Mutating a minibinder against a bacterial O-methyltransferase

The target is a bacterial O-methyltransferase.

Target sequence: MDQTQISLLQELEKFGKENDSQATRQDERMLNITADTGAFLALLIKATQAQKVLEIGTSNGYSTIWLADAVHPTGGHVTTIEMNERKAIRARENFRLANVEQSITLIVDQADEYLPSCNPHSFDFIFLDSERSHYTEWWPLVNTILKPGGLIAVDNAVSHQAELVAFTELVQQTPGMDTVLVPIGKGELLIWKQR

Starting binder sequence: SVGEEFIDVVKEAMRFARKDDGANAKGFKKLLKFLRKHFEKYVEEGEIDEESAERIEKLLDNLEEYIEERYALYMLRKRRQ

This is the structural model for those sequences.
Amino acid sequence: MDQTQISLLQELEKFGKENDSQATRQDERMLNITADTGAFLALLIKATQAQKVLEIGTSNGYSTIWLADAVHPTGGHVTTIEMNERKAIRARENFRLANVEQSITLIVDQADEYLPSCNPHSFDFIFLDSERSHYTEWWPLVNTILKPGGLIAVDNAVSHQAELVAFTELVQQTPGMDTVLVPIGKGELLIWKQR
Amino acid sequence: SVGEEFIDVVKEAMRFARKDDGANAKGFKKLLKFLRKHFEKYVEEGEIDEESAERIEKLLDNLEEYIEERYALYMLRKRRQ
């Protein structure tokens, strides 16, 4: 990661904190992951040599830049889904400023409308960072599009653990799934699919 | 190279483990097992050269030892209560 990308990520961290402390509506908040979470996602992508990455929940693109930088050395690609058009516009500008836009496809859509169009076994790595109340409903689709041997990271697994109980139980009851909770950032639930 | 990237992966995992006081040793042990599984796969596939593989094995062993030492210290503190 070069100095331009580091500086931009630091600016986005500062903006996100200032914006979210002043915003009164949830849809005005950026809700960025922490820098520790970004570094951990990069670790997971490098450890697995992931090349096809899906993110659900782009916001202003902070986490997406971490993911895109992590896949760049291997020529990998990030697909990211954001339903809020204003956030998507901001994310595209940030991708351009970070010089990672060629590694990213931003989908402006609702996740439940887009996911059915994805081919089975098309992603090595999936990052869930969206409305947690939908994850149980999305699980059959997410499972189908994840490659055998693929990995999912679920953000907020400590900070919002109560909202993830039903989803975690459903995943743990799914044959061929291993899970672990890692206490990095706001907590990352890792799910990996048996080959 | 895959070997150089994996060296960095293990060093970063150690950085995260150093922030924990041992309470989360189970989570870090599972992360270590995950890393060893992928490392071993890459060695078997010939994607990591011998010198890098020796370096990574030492780093993984150090990480394991550190996690276990932090857990032992954590458990000693709990027994004193």
């Amino acid at each position: 990661m070069d100095q331009t990308q580091i500086s931009l990520l630091q600016e986005l961290e500062k903006f996100g904190k200032e914006n979210d402390s002043q915003a009164t509506r949830q849809d005005e908040r950026m809700l960025n992951i922490t820098a520790d979470t970004g570094a951990f996602l990069a670790l997971l992508i490098k450890a697995t040599q992931a090349q096809k990455v899906l993110e659900i929940g782009t916001s202003n693109g902070y986490s997406t830049i971490w993911l895109a930088d992590a896949v760049h050395p291997t020529g990998g690609h990030v697909t990211t889904i954001e339903m809020n058009e204003r956030k998507a516009i901001r994310a595209r500008e940030n991708f351009r400023l970070a010089n990672v836009e060629q590694s990213i496809t931003l989908i402006v859509d609702q996740a439940d409308e887009y996911l059915p169009s994805c081919n089975p076994h098309s992603f090595d790595f999936i990052f869930l960072d969206s409305e947690r109340s939908h994850y149980t409903e999305w699980w059959p689709l997410v499972n189908t599009i994840l490659k055998p041997g693929g990995l999912i990271a679920v953000d907020n697994a400590v900070s919002h653990q109560a909202e993830l109980v039903a989803f975690t139980e459903l995943v743990q009851q799914t044959p061929g799934m291993d899970t672990v909770l890692v206490p990095i950032g706001k907590g990352e639930l890792l799910i990996w699919k048996q080959r | 190279s895959v070997g150089e990237e994996f060296i960095d992966v293990v060093k970063e995992a150690m950085r995260f483990a150093r922030k924990d006081d041992g309470a989360n040793a189970k989570g870090f042990k599972k992360l270590l097992k995950f890393l060893r599984k992928h490392f071993e796969k890459y060695v078997e596939e010939g994607e990591i050269d011998e010198e890098s593989a020796e370096r990574i094995e030492k780093l993984l062993d150090n990480l394991e030892e550190y996690i276990e030492e932090r857990y032992a210290l954590y458990m000693l503190r709990k027994r004193r209560q």

All structures and effects on binding here are computed predictions, not measurements.

Q: What consequence does V2N, in helix 1 of the starting binder, have for predicted binding?

A: It becomes much weaker. Binder Val2 rests against target Gln49, whereas the polar asparagine only grazes it. Binder Glu5 also loses its hydrogen bond to that glutamine, and binder Phe6 its contact with target Ala47, so valine may help seat this end of the helix. The starting design remains the current lead.

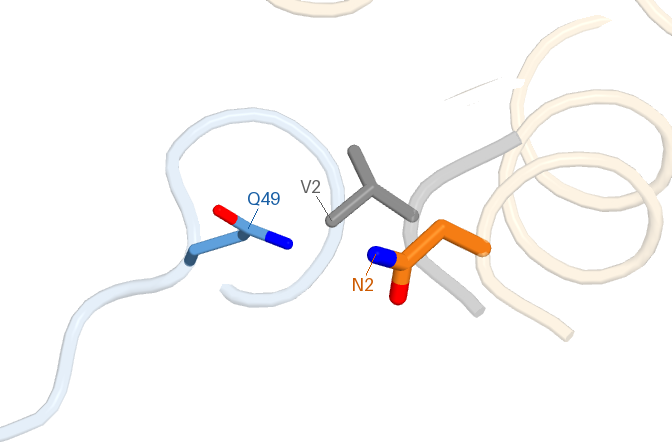
V2N beside target Gln49, with the old side chain gray, the new one orange and the target blue. Throughout, dashed lines are the polar contacts of just the one model drawn; a bond that most other predictions lack is treated as absent in the text.

Q: Would A13H/G27N, in helices 1 and 2, be a gain or a loss for binding?

A: A large predicted loss. Binder Ala13 lightly touches target Leu43, and binder Gly27 skims the target strand from Val180 to Val182. Larger side chains may crowd these spots, but the candidate cannot be placed reliably, and neither mutation can be blamed alone.

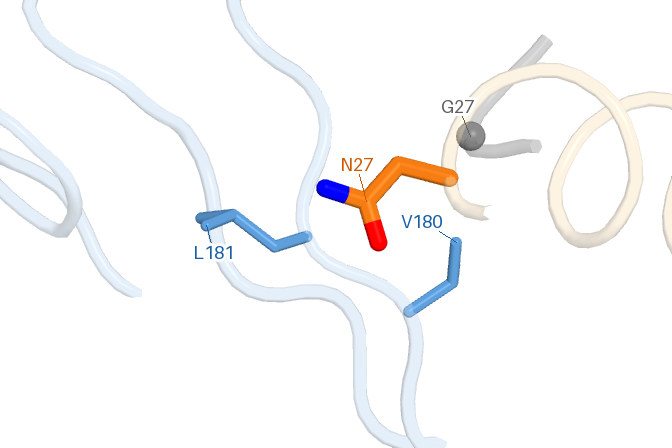
G27N with target Val180 and Leu181.

Q: What's the verdict on F16L, in helix 1?

A: Unfavourable, with weaker predicted binding. Binder Phe16 spans target Asp36, Ala39, Phe40, Leu43 and Ile184. Leucine no longer reaches target Ala39 or Leu43, suggesting that it is too small for this mostly hydrophobic patch. New contacts elsewhere, including binder Phe28 against target Ile184, do not compensate.

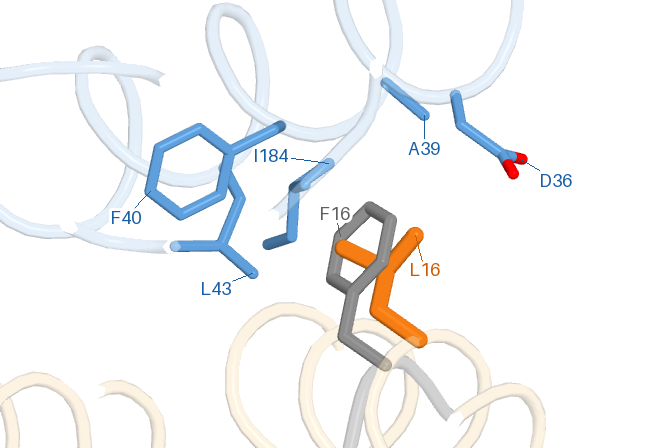
F16L with target Asp36, Ala39, Phe40, Leu43 and Ile184.

Q: If the binder carried F16R, would its binding get stronger?

A: No, it is predicted to weaken sharply, with no dependable binding arrangement. Although target Asp36 is nearby, arginine brings a charge into the largely nonpolar patch that the ring covers, which is probably costly.

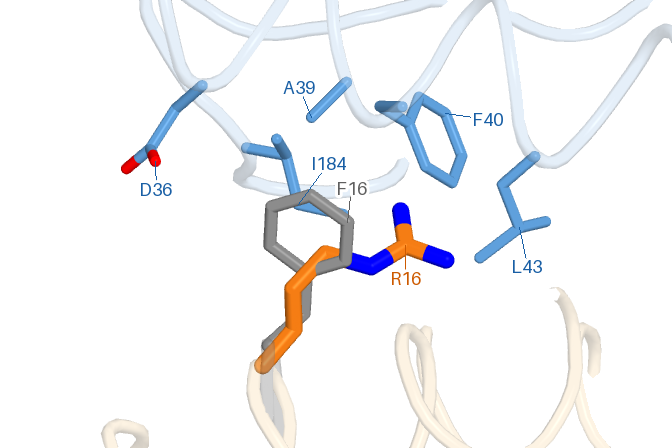
F16R laid onto the current lead's pose, with target Asp36, Ala39, Phe40, Leu43 and Ile184.

Q: Should M14I/F16L be considered a downgrade from the current lead?

A: Yes, a large predicted downgrade. Binder Leu16 again misses target Ala39 and Leu43, while binder position 14 makes no steady target contact with either side chain. The contacts do not explain why this fares worse than F16L alone, though beta-branched isoleucine may suit helix 1 less well than methionine.

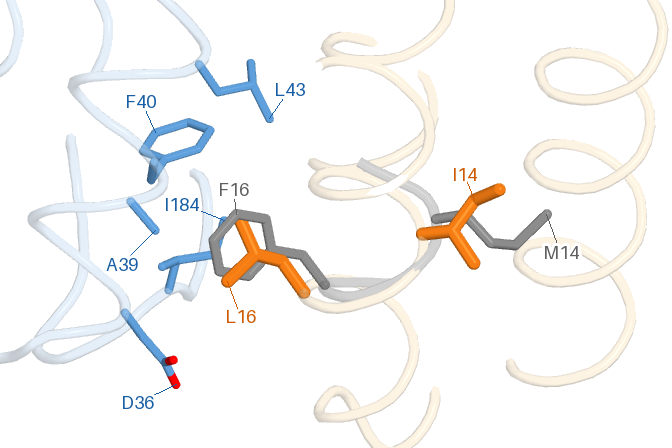
M14I/F16L with target Asp36, Ala39, Phe40, Leu43 and Ile184.

Q: What does F16M/I67L do to binding?

A: Predicted binding becomes much weaker, and the candidate's position on the target is uncertain. Flexible methionine may be a poor substitute for the broad ring of binder Phe16. However, binder Ile67 in helix 3, which has no steady target contact, could matter through the fold.

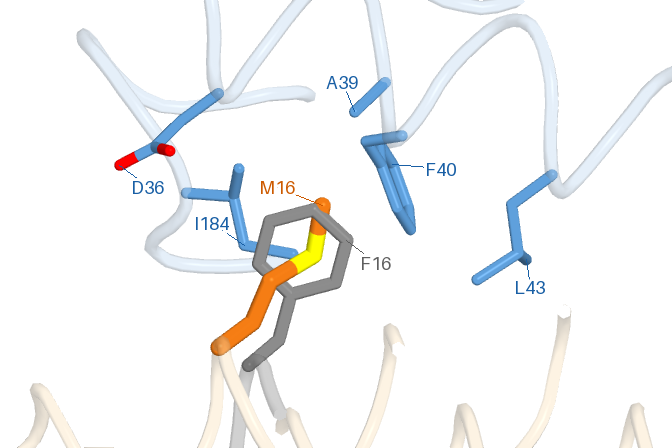
F16M with target Asp36, Ala39, Phe40, Leu43 and Ile184.

Q: Would K19S/Y42T be a gain or a loss?

A: A predicted loss. In helix 1, binder Lys19 forms a salt bridge with target Asp36. In helix 2, binder Tyr42 hydrogen-bonds to the backbone of target Ala47 and Thr48 and leans on Gln49. Both shorter replacements lose these contacts, and binder Phe16 slips off target Leu43. Either mutation could be responsible.

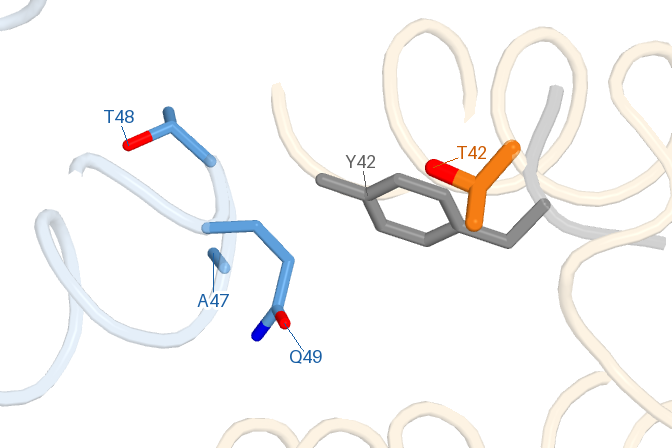
Y42T with target Ala47, Thr48 and Gln49.

Q: What's the verdict on R15L/L31I?

A: Very unfavourable, with much weaker predicted binding and no trustworthy placement. Leucine cannot reproduce the salt bridge from binder Arg15 to target Asp36. In helix 2, isoleucine branches closer to the backbone than binder Leu31 and may fit target Phe40 less well. The two effects cannot be separated.

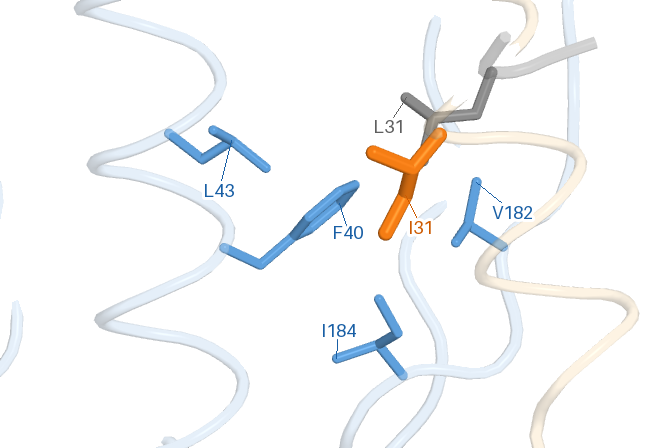
L31I with target Phe40, Leu43, Val182 and Ile184.

Q: If the binder carried V9A/F34M, in helices 1 and 2, would it bind more strongly?

A: Yes, binding is predicted to strengthen. Binder Ala9 keeps valine's contacts with target Leu43 and Ala47 but releases target Lys46, which now meets binder Glu5 and forms a salt bridge with binder Asp8. Binder Met34 retains target Trp192 while giving up Thr48 and Leu151. Less bulk may let the helices settle better, though neither mutation is tested alone. This candidate becomes the current lead.

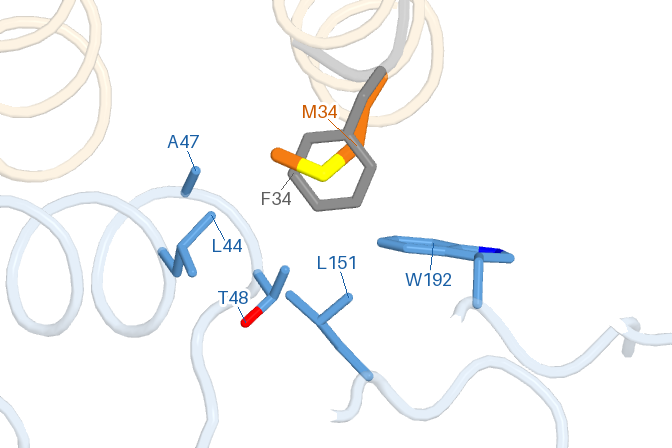
F34M with target Leu44, Ala47, Thr48, Leu151 and Trp192.

Q: Is E12K/K19L, in helix 1, a downgrade from the current lead?

A: Yes, a severe one in the prediction, which finds no reliable docking. Binder Glu12, lying against target Leu43, has its charge reversed, and binder position 19 can no longer pair with target Asp36. Repulsion from nearby target Lys46 and the missing salt bridge are both plausible causes.

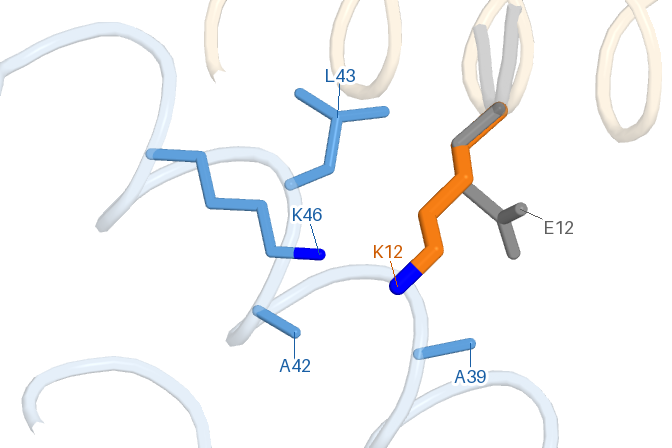
E12K laid onto the current lead's pose, with target Ala39, Ala42, Leu43 and Lys46.

Q: What consequence does G27S have for binding?

A: Predicted binding becomes stronger. Where binder Gly27 only brushes the target strand, serine hydrogen-bonds to the backbone of target Leu181. Its side chain appears small enough to fit while supplying a polar partner. G27S joins V9A/F34M in the current lead.

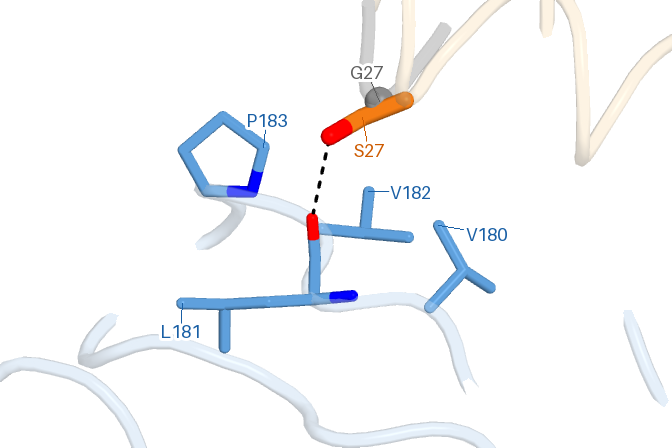
G27S with target Val180, Leu181, Val182 and Pro183.

Q: Would H38M/E47K be a gain or a loss?

A: A predicted gain. In helix 2, binder His38 contacts target Thr48, while methionine also reaches target Ala47 and Trp192. Binder Met34 adds target Leu190, and a like-charge approach between binder Lys41 and target Arg195 disappears, although binder Arg15 loses its salt bridge to target Asp36. Binder loop position 47 makes no steady target contact before or after, so better hydrophobic packing is a plausible but unproven cause. Both mutations enter the current lead.

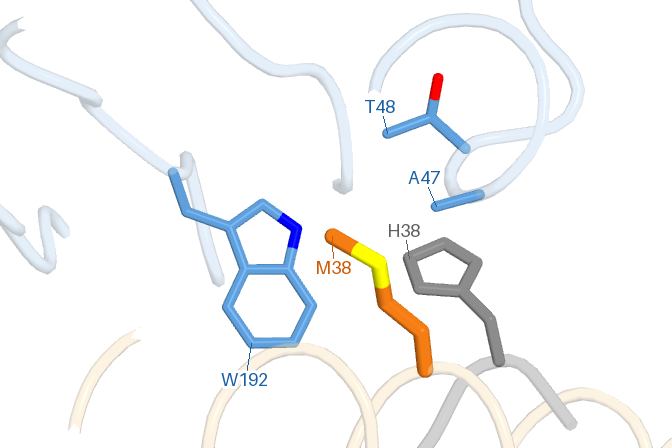
H38M with target Ala47, Thr48 and Trp192.

Q: What's the verdict on N24F, in the loop between helices 1 and 2?

A: Unfavourable, as modelled binding weakens. Both side chains lie against target Pro183, so the ring finds no new partner. Binder Lys37 gains a salt bridge to target Asp178, but binder Asp8 loses its bridge to target Lys46, perhaps reflecting a shift in how the binder sits.

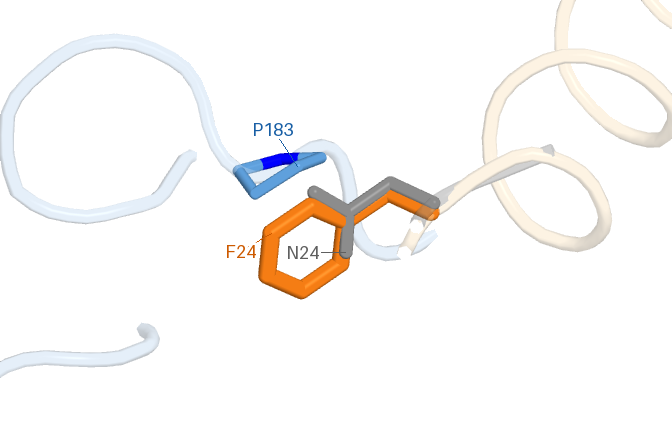
N24F with target Pro183.

Q: If the binder carried E12L/K19A, would its binding get stronger?

A: No, it is expected to weaken greatly. Binder Leu12 touches target Leu43 as glutamate does, but binder Ala19 loses the salt bridge to target Asp36. Binder Asp8 and Ala9 also part from target Lys46 and Leu43, respectively. Lost charge pairing may contribute, though neither mutation is isolated.

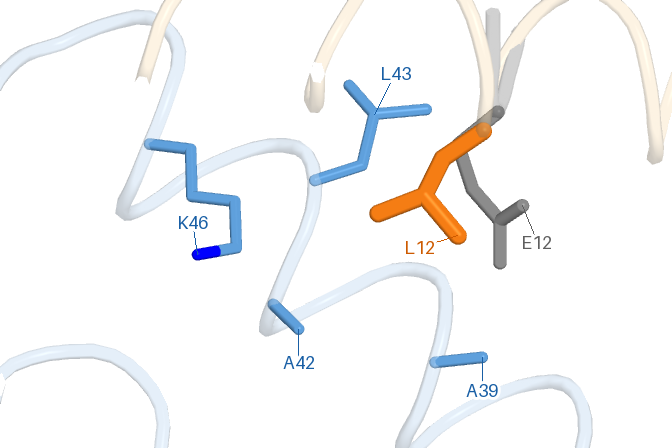
E12L with target Ala39, Ala42, Leu43 and Lys46.

Q: Should S27D/L31I count as a downgrade from the current lead?

A: Yes, a large predicted downgrade, with the binding geometry left uncertain. Aspartate lacks the hydroxyl of binder Ser27 and would put a charge near the backbone of target Leu181. L31I may also disturb packing against target Phe40, but it is never tested alone.

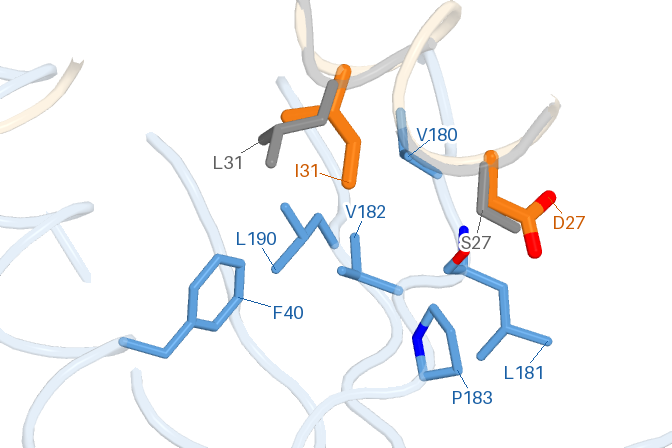
S27D/L31I laid onto the current lead's pose, with target Phe40, Val180 to Pro183, and Leu190.

Q: What does A13N/L31F do to binding?

A: Computed binding becomes much weaker. Binder Asn13, like alanine, only grazes target Leu43. Binder Phe31 keeps target Phe40 and adds Leu44, Val180, Val182 and Leu190. Yet binder Ser27 loses its hydrogen bond, Asp8 its salt bridge, and Met38 its contact with target Ala47. The added bulk may push the binder out of position, so more contacts need not mean a better fit.

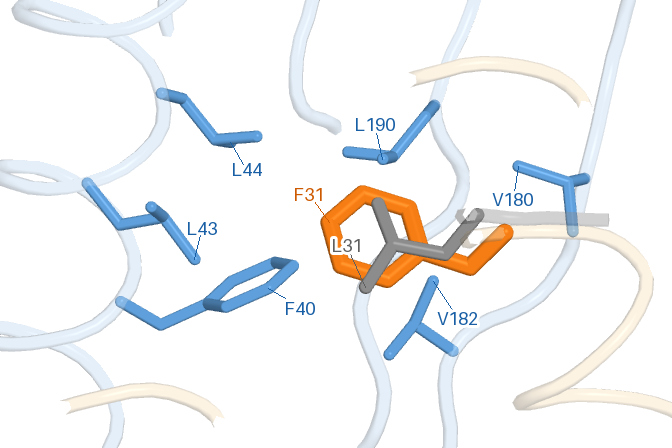
L31F with target Phe40, Leu43, Leu44, Val180, Val182 and Leu190.

The best design overall carries V9A/G27S/F34M/H38M/E47K. Its interface is confidently modelled, and it is predicted to bind far better than the start.

Final sequence: SVGEEFIDAVKEAMRFARKDDGANAKSFKKLLKMLRKMFEKYVEEGKIDEESAERIEKLLDNLEEYIEERYALYMLRKRRQ

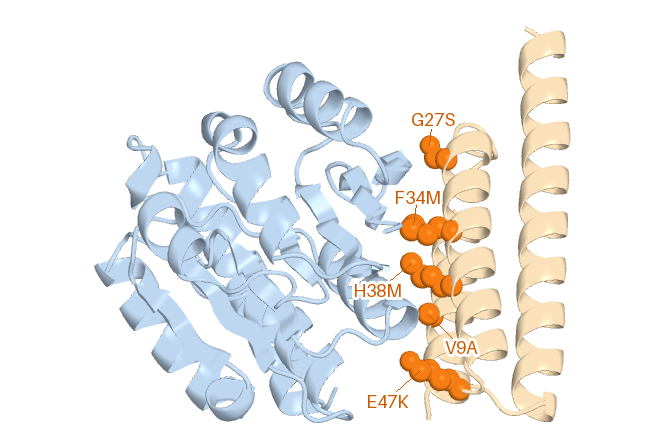
The final complex, with the target pale blue, the binder pale orange and side chains that differ from the start as orange spheres.

The predictions favour a binder whose first two helices cover the target's hydrophobic surface without overfilling it. Binder position 16 does best as phenylalanine, against target Phe40, Leu43 and Ile184, and position 27 as serine, bonding to the backbone of target Leu181. Single mutations also support keeping binder Val2 and Asn24.

Paired mutations give less certain support to alanine at binder positions 9 and 13, leucine at 31, and methionines at 34 and 38 beside target Trp192. Around these, the favoured design keeps binder Glu12, the hydrogen bonds from binder Tyr42 to the target backbone, and salt bridges from binder Asp8 and Lys19 to target Lys46 and Asp36. On the binder, the predictions argue against a smaller or charged residue at 16 and, more tentatively, against asparagine or aspartate at 27, added bulk at 13, reshaping Leu31 or removing Lys19.